Residue-level edits to a 69-residue minibinder against an SMP-30-like protein from Salinimicrobium

The surface considered here sets a mixed chemical problem. It is built mostly from loops, with a few strand residues, and it places acidic side chains close to lysines, an arginine, exposed tryptophans and small polar groups. A binder must therefore match charges of both signs while still burying enough nonpolar surface. The target is the SMP-30/gluconolactonase/LRE-like region-containing protein from Salinimicrobium, and the sequence used may be one domain of it. All structures and all binding outcomes described below were computed by a model, and none was measured.

Target sequence: MITLKIKTMKPLFMIFFVCGSFAFAQDQKVPEIKLTGFSHPESVIYDAGTEYFYVSNMADKTEGDGFISRISRKWKEQDHTWVTGLDDPKGMVIKKNKLYVTDVTQLVEIDLQSGEVLKRIPVEGSQSLNDPALDENGVLYFSDLAAGSIYKMNEAGEIKEWLKSSELERPNGLFLTPEYILVAAWGQEQNGNFLKIDRKTREVTPISKNGIGNLDGIQPKADGEYFISDWASGKIYTIDMKGNLSEEFTSEKSSGDILFQQDENKLYLPMNLQNEIWIYNLN

Starting binder sequence: MTSPAARAVIEAAARLGVILSPAFAEQFVEFFDDYYGPSGEKTLDEVLADDDDLTEALFLYRKMRKPLR

Co-folded model of the target and the binder:
Amino acid sequence: MITLKIKTMKPLFMIFFVCGSFAFAQDQKVPEIKLTGFSHPESVIYDAGTEYFYVSNMADKTEGDGFISRISRKWKEQDHTWVTGLDDPKGMVIKKNKLYVTDVTQLVEIDLQSGEVLKRIPVEGSQSLNDPALDENGVLYFSDLAAGSIYKMNEAGEIKEWLKSSELERPNGLFLTPEYILVAAWGQEQNGNFLKIDRKTREVTPISKNGIGNLDGIQPKADGEYFISDWASGKIYTIDMKGNLSEEFTSEKSSGDILFQQDENKLYLPMNLQNEIWIYNLN
Amino acid sequence: MTSPAARAVIEAAARLGVILSPAFAEQFVEFFDDYYGPSGEKTLDEVLADDDDLTEALFLYRKMRKPLR
């Protein structure tokens, strides 16, 4: 019965281990660039008008040390303390000449040119604001992960709870289409699903099944097809509106609120625990 | 008075250079029980003893925390 210890007799040959290692290696991708100097970066966005990236940093303390980094397109200018004095800033959107940032229980309005904080808008009843998104008319929606809520800000700047439901499965990432709000759910007692909310009826319907991860970011890849990040596994999925799910690649745990730059075919991953932005070339 | 669990959290966080108030440390203990307790996979003591586990748990607490009241 010792004849099959050929696998032990050939430890340098490593056929048995190579097969297992080879399977895992094919699922992983190496970032083209790792940007450093962040402190628990949660979200990254880009503005073509200013040609800057903006990165939210939750930092270490519970209050007062959160900041927004501003980084030029080719990394030459890196101002990691462009905006300071936030608590735990998370998601961001740019609307007109303003940067909107969710910061625990406030929506913070920042002048995009100067970095001046213009307003800190309390969101009554909120618990842990996460991701903002704009619809096709520039109307702002944002998620509250802990409250299980979606808020809406009208043109007058008034914020109201638009939907509260356990069916949102601790909502995190948001993306607006004309018919739906798409939701990357963190999950509750089970892993979260990719969800759609009918904007007219407010009906919540899972697009994925059986919970697929602790979902965080959503970025359009193509018409009706989206990249989504799984924070816990480090996987980046693509999913369409019919629920056809595939793994694009595997990064590492803590891939947060991602950015896809379609013209470059690159994904930007804010690595929450590694304190870096990892840039992947999908070509 | 800061509970023994919350004091252990404060001391462990300080090892990472993270300063927590007693109120936030008590809320972290509640978060830990709610989020990690059902699985039973890791105890609080185990998380506090491992720098990577503690860093992850502190981050998740701040991602999901409720306001102090």
């Amino acid at each position: 019965m010792i004849t099959l210890k050929i696998k032990t007799m050939k430890p340098l040959f490593m056929i048995f281990f190579v097969c297992g290692s080879f399977a895992f290696a094919q699922d992983q991708k190496v970032p083209e660039i790792k940007l450093t100097g962040f402190s628990h970066p949660e979200s990254v966005i880009y503005d073509a008008g200013t040609e800057y990236f903006y990165v939210s940093n939750m930092a270490d303390k519970t209050e007062g040390d959160g900041f927004i980094s501003r980084i030029s397109r080719k990394w030459k200018e890196q101002d990691h303390t462009w905006v300071t004095g936030l608590d735990d800033p998370k998601g961001m959107v740019i609307k007109k000449n303003k940067l909107y940032v969710t910061d625990v229980t406030q929506l913070v309005e920042i002048d995009l040119q100067s970095g001046e904080v213009l307003k800190r808008i309390p969101v009554e009843g909120s618990q842990s604001l996460n991701d903002p998104a704009l619809d096709e008319n520039g109307v702002l929606y944002f998620s509250d992960l802990a409250a299980g809520s979606i808020y809406k800000m009208n043109e007058a700047g008034e914020i109201k709870e638009w939907l509260k439901s356990s069916e949102l499965e601790r909502p995190n990432g948001l993306f607006l289409t004309p018919e739906y709000i798409l939701v990357a759910a963190w999950g509750q007692e089970q892993n979260g699903n990719f969800l759609k909310i009918d904007r007219k009826t407010r009906e919540v319907t899972p697009i994925s099944k059986n919970g697929i991860g602790n979902l965080d970011g959503i970025q359009p890849k193509a018409d009706g097809e989206y990249f989504i990040s799984d924070w816990a596994s480090g996987k980046i999925y693509t999913i369409d509106m019919k629920g056809n799910l595939s793994e694009e690649f595997t990064s590492e745990k803590s891939s947060g609120d991602i950015l896809f730059q379609q013209d470059e075919n690159k994904l930007y991953l804010p690595m929450n625990l590694q304190n870096e932005i990892w840039i992947y070339n999908l070509n | 008075m800061t509970s023994p669990a919350a004091r252990a959290v404060i001391e462990a966080a300080a090892r990472l250079g993270v300063i927590l108030s007693p109120a936030f440390a008590e809320q972290f203990v509640e978060f830990f029980d709610d989020y990690y307790g059902p699985s039973g996979e890791k105890t609080l003591d185990e998380v506090l003893a491992d720098d990577d586990d503690l860093t992850e748990a502190l981050f998740l607490y701040r991602k999901m925390r409720k306001p102090l009241r």

In the starting design, helix 4 of the binder and the loop after it supplied most of the interface. Binder E56 paired with target K253, and binder R62 and R65 both paired with target D88. Binder F59 and L60 covered target W231, with L60 also on W186. Binder K63 formed salt bridges with target E42 and D216. From helix 2, binder F24 lay against target T62 and E63, and Y35 hydrogen-bonded to W186.

With Y61W/K66R swapped in, the binder was predicted to end up a stronger one, and both edits were carried forward. Y61, on helix 4, had made only slight contact with target T62, whereas W61 packed against it. In the following loop, K66 had packed on target Q127; R66 kept that packing and added a hydrogen bond. The larger aromatic and the added polar contact may each have helped, but the two were not separated.

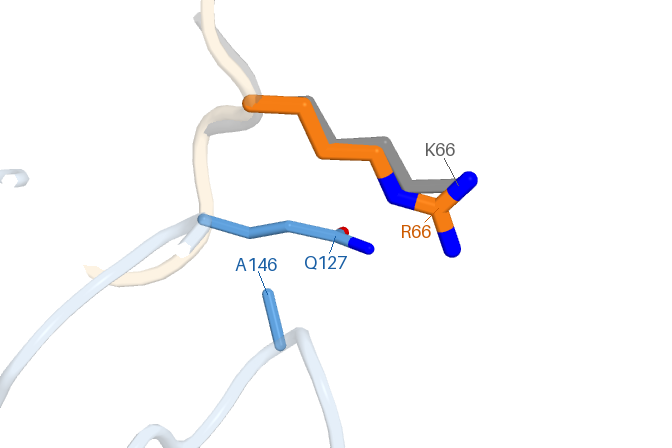
Close-up of K66R with target residues Q127 and A146; the old side chain is gray, the new one orange and the target's residues blue. Here and below, any dashes link polar atoms that lie close in one sampled model; the text follows the consensus of the predictions, so the two can differ.

T55W/R65L was predicted to leave the binder far weaker, so the best design so far was retained. On helix 4, T55 had only grazed target H40 and L273, and W55 packed on D60 instead. In the loop, R65 had paired with target D88, packed on T62 and V104, and hydrogen-bonded to the backbone of T62. L65 kept only faint contact with Q127 and S128. An uncharged side chain cannot replace the salt bridge to D88, which probably contributed to the loss.

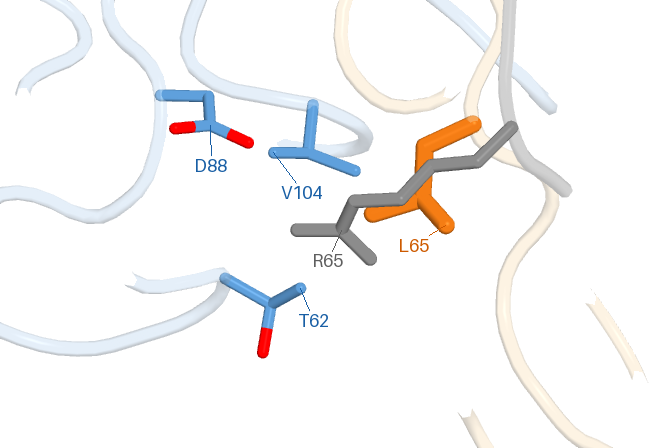
Close-up of R65L with target residues T62, D88 and V104.

Y35F/E56D, compared with the best design so far, was predicted to reduce affinity for the target by a large margin, and it was not adopted. Y35, on helix 2, had hydrogen-bonded to target W186; F35 lacks the hydroxyl and packed on R170 and Q188. On helix 4, D56 kept the salt bridge with target K253 but lost E56's packing on W231 and L273. The shorter acid probably covers less of the surface, although the separate cost of each edit is unknown.

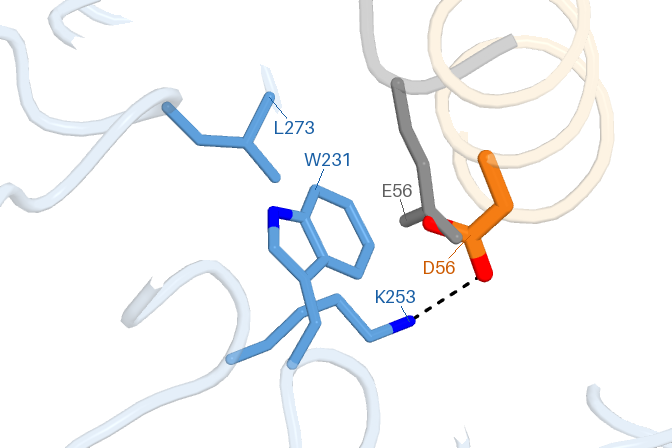
Close-up of E56D with target residues W231, K253 and L273.

The model predicted that L60R/R62H/P67L would greatly weaken the interface with the target, and the best design so far stood. L60 had packed on target W186 and W231, R62 had paired with D88, and P67, in the loop, had packed on T105 and Q127. No reliable pose was predicted for this variant, so its new contacts cannot be read. One plausible factor is the placement of a charged side chain where a nonpolar one had faced two tryptophans.

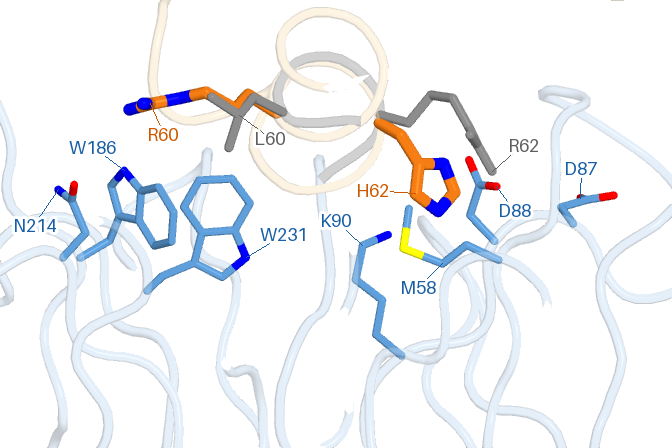
Close-up of L60R and R62H, with the variant laid onto the earlier design's pose, and target residues M58, D87, D88, K90, W186, N214 and W231.

With Y35Q/T55M swapped in, the binder was predicted to end up far weaker, and neither edit was kept. Q35 lost the hydrogen bond that Y35 had made to target W186 and only brushed R170. M55 packed on target H40 and L273, which T55 had scarcely reached. Elsewhere, binder E56 lost its packing on L273, and R62 lost its packing on D60 and T62. The extra nonpolar contact from M55 evidently did not make up for the other changes, among which the lost tyrosine contact may have mattered.

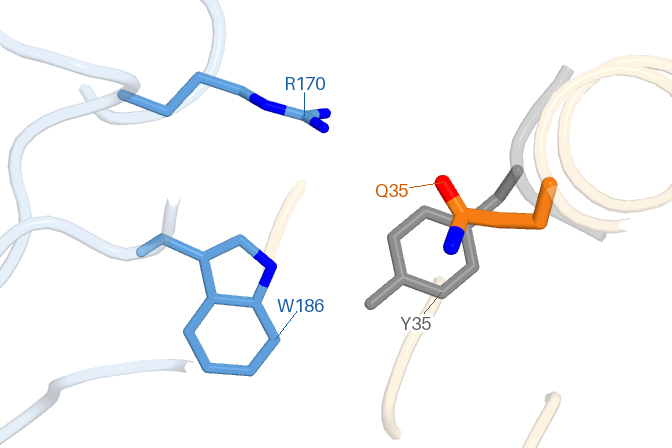
Close-up of Y35Q with target residues R170 and W186.

E56K/K63R was predicted to leave the binder far weaker, so the best design so far did not change. Both positions are on helix 4. K56 gave up the salt bridge with target K253 and packed on N214 and A232. R63 kept K63's salt bridges with E42 and D216 and added hydrogen bonds to N130 and N172. The pose shifted, and binder F59 lost its packing on H40 and M58. Like charges at binder K56 and target K253 probably disfavored the original arrangement, and the richer contacts of R63 did not rescue the variant.

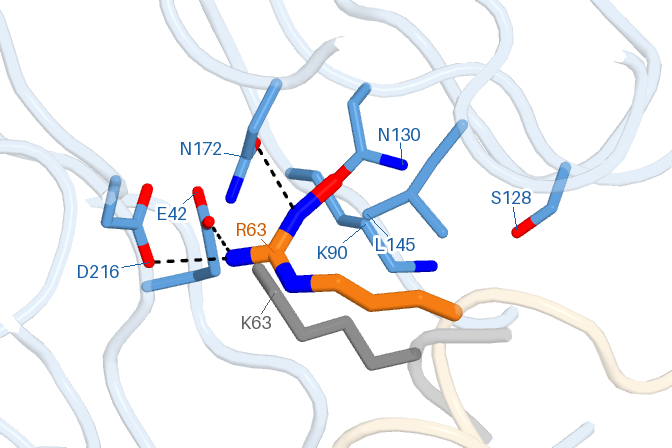
Close-up of K63R with target residues E42, K90, S128, N130, L145, N172 and D216.

F24Y/F59V, compared with the best design so far, was predicted to preserve affinity for the target; with no gain, it was not carried forward. Y24, on helix 2, kept F24's packing on target T62 and E63 and added a hydrogen bond to E63. On helix 4, V59 held on to H40 and L273 but lost F59's contacts with M58, W231 and N272. The new polar contact may have offset the smaller nonpolar side chain, though the pair does not show this directly.

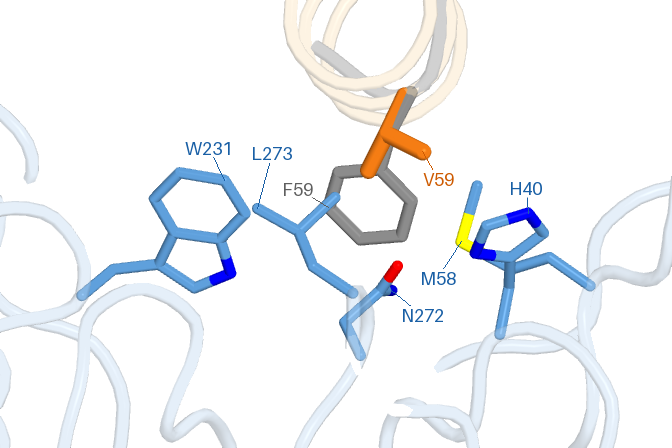
Close-up of F59V with target residues H40, M58, W231, N272 and L273.

The model predicted that L60R/P67E would weaken the interface with the target, and the best design so far was kept. L60 had packed on target W186 and W231, and P67 on T105 and Q127. Neither R60 nor E67 held a steady contact with the target, and the predicted pose was a different one. Two nonpolar side chains had become charged, which probably suited their former surroundings poorly.

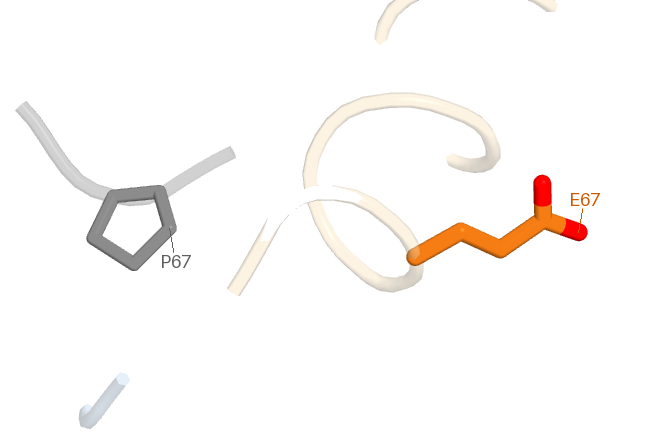
Close-up of P67E, with the old binder laid onto the new pose; no target residue is close enough to be drawn.

With F24N/R62Q/R65E swapped in, the binder was predicted to end up far weaker, and all three edits were dropped. N24 lost F24's steady contact with target T62 and E63. Q62 still reached D88 through a hydrogen bond, along with the backbone of M58, A59 and D60, but it could not form R62's salt bridge. E65 no longer paired with D88 and had only a hydrogen bond from its own backbone to K61. Removing two positive charges near D88, and adding a negative one, is a likely source of the loss.

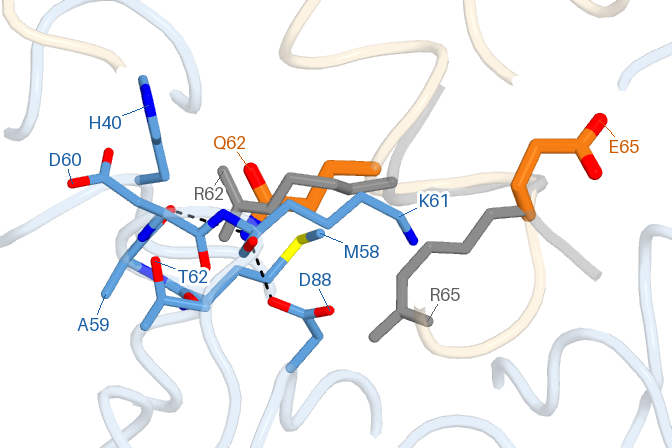
Close-up of R62Q and R65E with target residues H40, M58, A59, D60, K61, T62 and D88.

E56L/R62K was predicted to leave the binder far weaker, and the best design so far remained in place. L56 still packed on target W231 but lost both the salt bridge with K253 and the packing on L273. K62 kept the salt bridge with D88, packed on M58 and hydrogen-bonded to the backbone of K61, with fewer contacts overall than R62. The missing acid opposite K253 is a reasonable explanation, but R62K was not tested alone.

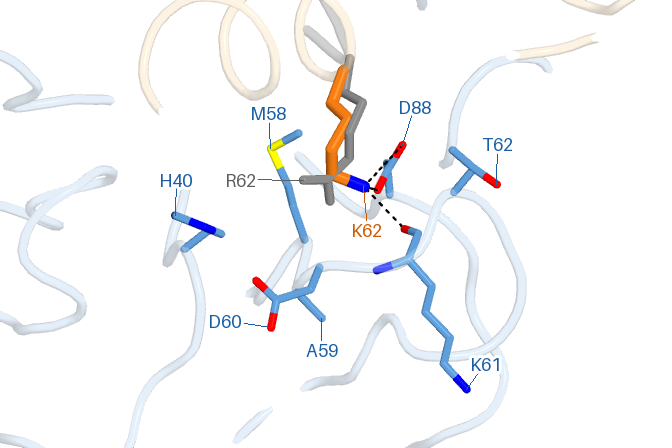
Close-up of R62K with target residues H40, M58, A59, D60, K61, T62 and D88.

F24R/K63L, compared with the best design so far, was predicted to enhance affinity for the target, and both edits were carried forward. R24, on helix 2, formed a salt bridge with target E63, where F24 had only packed. On helix 4, L63 gave up K63's salt bridges with E42 and D216 yet kept its packing on K90 and W186. Binder I19 gained a backbone hydrogen bond with K61. The opposite charges of R24 and E63 offer one plausible reason, but the edits arrived together and neither can be credited alone.

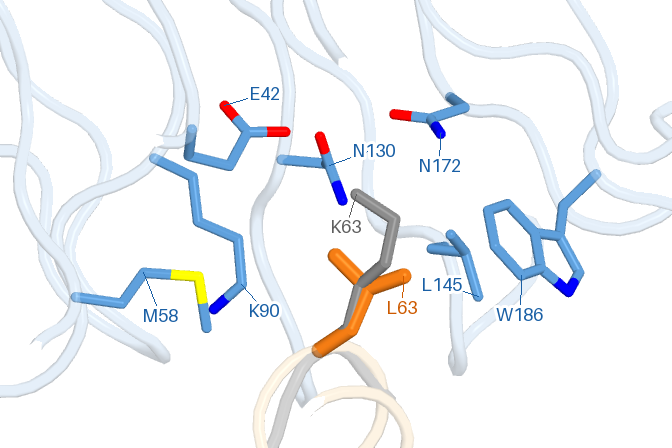
Close-up of K63L with target residues E42, M58, K90, N130, L145, N172 and W186.

The model predicted that V29L/E41R/R62K would leave the interface with the target about as strong as before, and the best design so far was retained. Position 29, on helix 2, and position 41, in a loop, had no steady target contact before or after. K62 reproduced R62's packing on target D60 and D88 and its salt bridge with D88. Both side chains are positively charged, which fits the similar result.

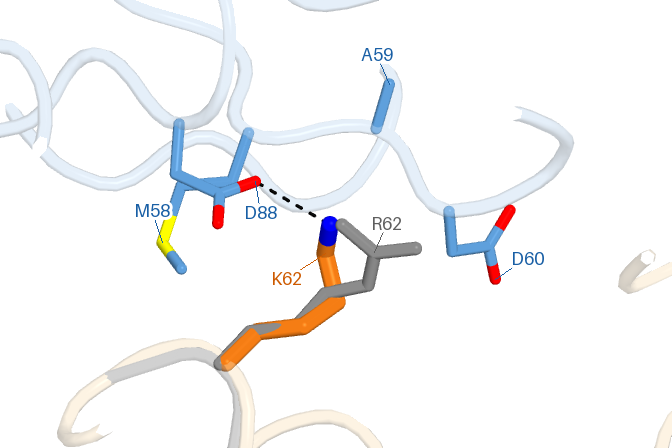
Close-up of R62K with target residues M58, A59, D60 and D88.

With Q27N/E46S/R62K swapped in, the binder was predicted to end up stronger, and all three edits were carried forward. Positions 27 and 46, on helices 2 and 3, made no steady target contact before or after. K62 kept the salt bridge with target D88, exchanged packing on D60 for packing on M58, and gained a hydrogen bond from its backbone to K90. Meanwhile, binder R24 lost its salt bridge with E63. Because R62K had brought no clear change in other company, the contacts do not settle where the gain came from.

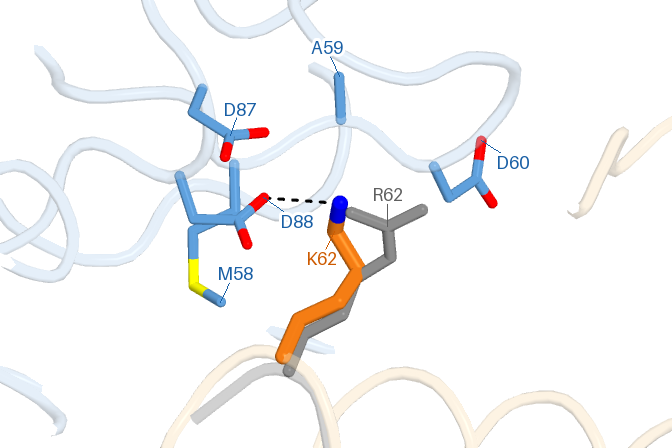
Close-up of R62K with target residues M58, A59, D60, D87 and D88.

R24F/K62Y was predicted to leave the binder far weaker, so the best design so far was kept. R24 had packed on target E63, and K62 had paired with D88. No reliable pose was predicted, so the contacts of F24 and Y62 are unknown. The variant removed two positive charges from an acidic part of the target, a likely handicap. F24 had been present in earlier designs, so phenylalanine there is not ruled out in itself.

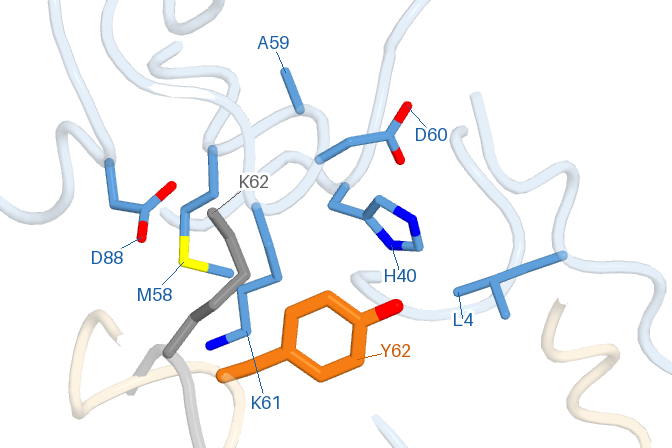
Close-up of K62Y with target residues L4, H40, M58, A59, D60, K61 and D88.

T55K/R66H, compared with the best design so far, was predicted to reduce affinity for the target, and neither edit was adopted. K55 made only slight contact with target L273, much as T55 had. H66 hydrogen-bonded to D88 and packed on V104, whereas R66 had only lightly touched Q127. Binder R24 also regained its salt bridge with E63. These contacts would seem favorable, so they do not explain the decline.

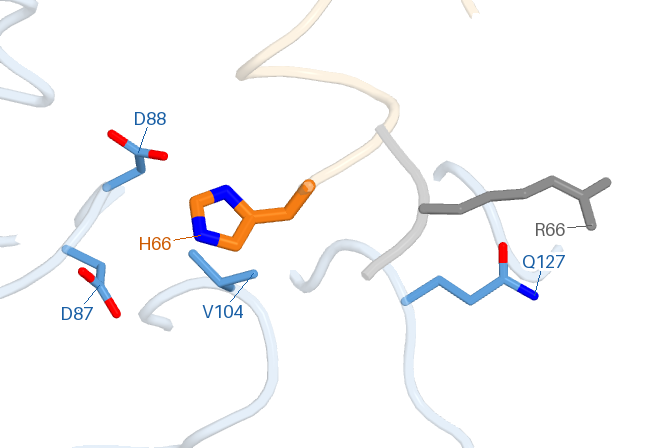
Close-up of R66H, with the old binder laid onto the new pose, and target residues D87, D88, V104 and Q127.

The overall best was therefore the design carrying F24R/Q27N/E46S/Y61W/R62K/K63L/K66R, which was predicted to bind far better than the starting design.

Final binder sequence: MTSPAARAVIEAAARLGVILSPARAENFVEFFDDYYGPSGEKTLDSVLADDDDLTEALFLWKLMRRPLR

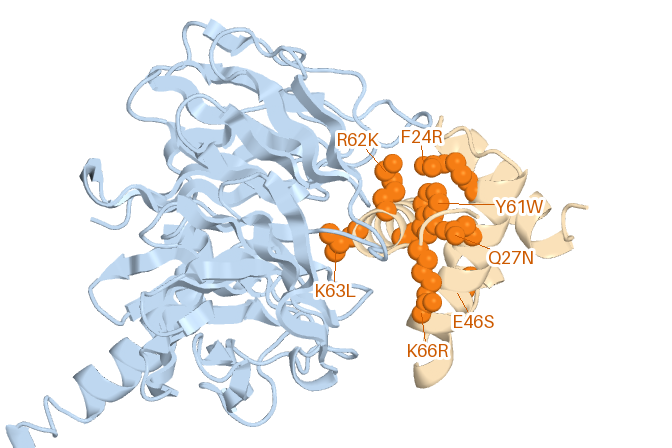
The whole final complex, with the target pale blue, the binder pale orange and the side chains that differ from the start shown as orange spheres.

Taken together, the predictions favor a binder whose helix 4 and following loop carry most of the interface, with support from helix 2. Position 56 favors glutamate, which pairs with target K253 and packs on W231 and L273; aspartate, lysine and leucine all appeared in much weaker variants, though always beside other edits. Position 62 favors a positive charge facing D88. Lysine can serve there, but its result depended on its companions, while histidine, glutamine and tyrosine came only with large losses. Position 65 favors arginine, which pairs with D88 and, in the final design, with D87 as well; variants with leucine or glutamate fell far behind.

Nonpolar contact matters beside these charges. Leucine at position 60 suits W186 and W231, and both variants with arginine there declined. Leucine at 63, packed on K90 and W186, belonged to an improved variant. Position 59 tolerated valine alongside F24Y, so its aromatic ring may not be essential. Tyrosine at 35 is the safer choice near W186 and R170, since phenylalanine and glutamine both came with large losses. At position 24, arginine near E63 is favored in the final setting, though only on the evidence of paired edits.

What the predictions advise against is uncharged or acidic side chains opposite D88, a lysine opposite K253, and a charge in the tryptophan-lined pocket of L60. They also caution that added contacts alone do not guarantee a better design.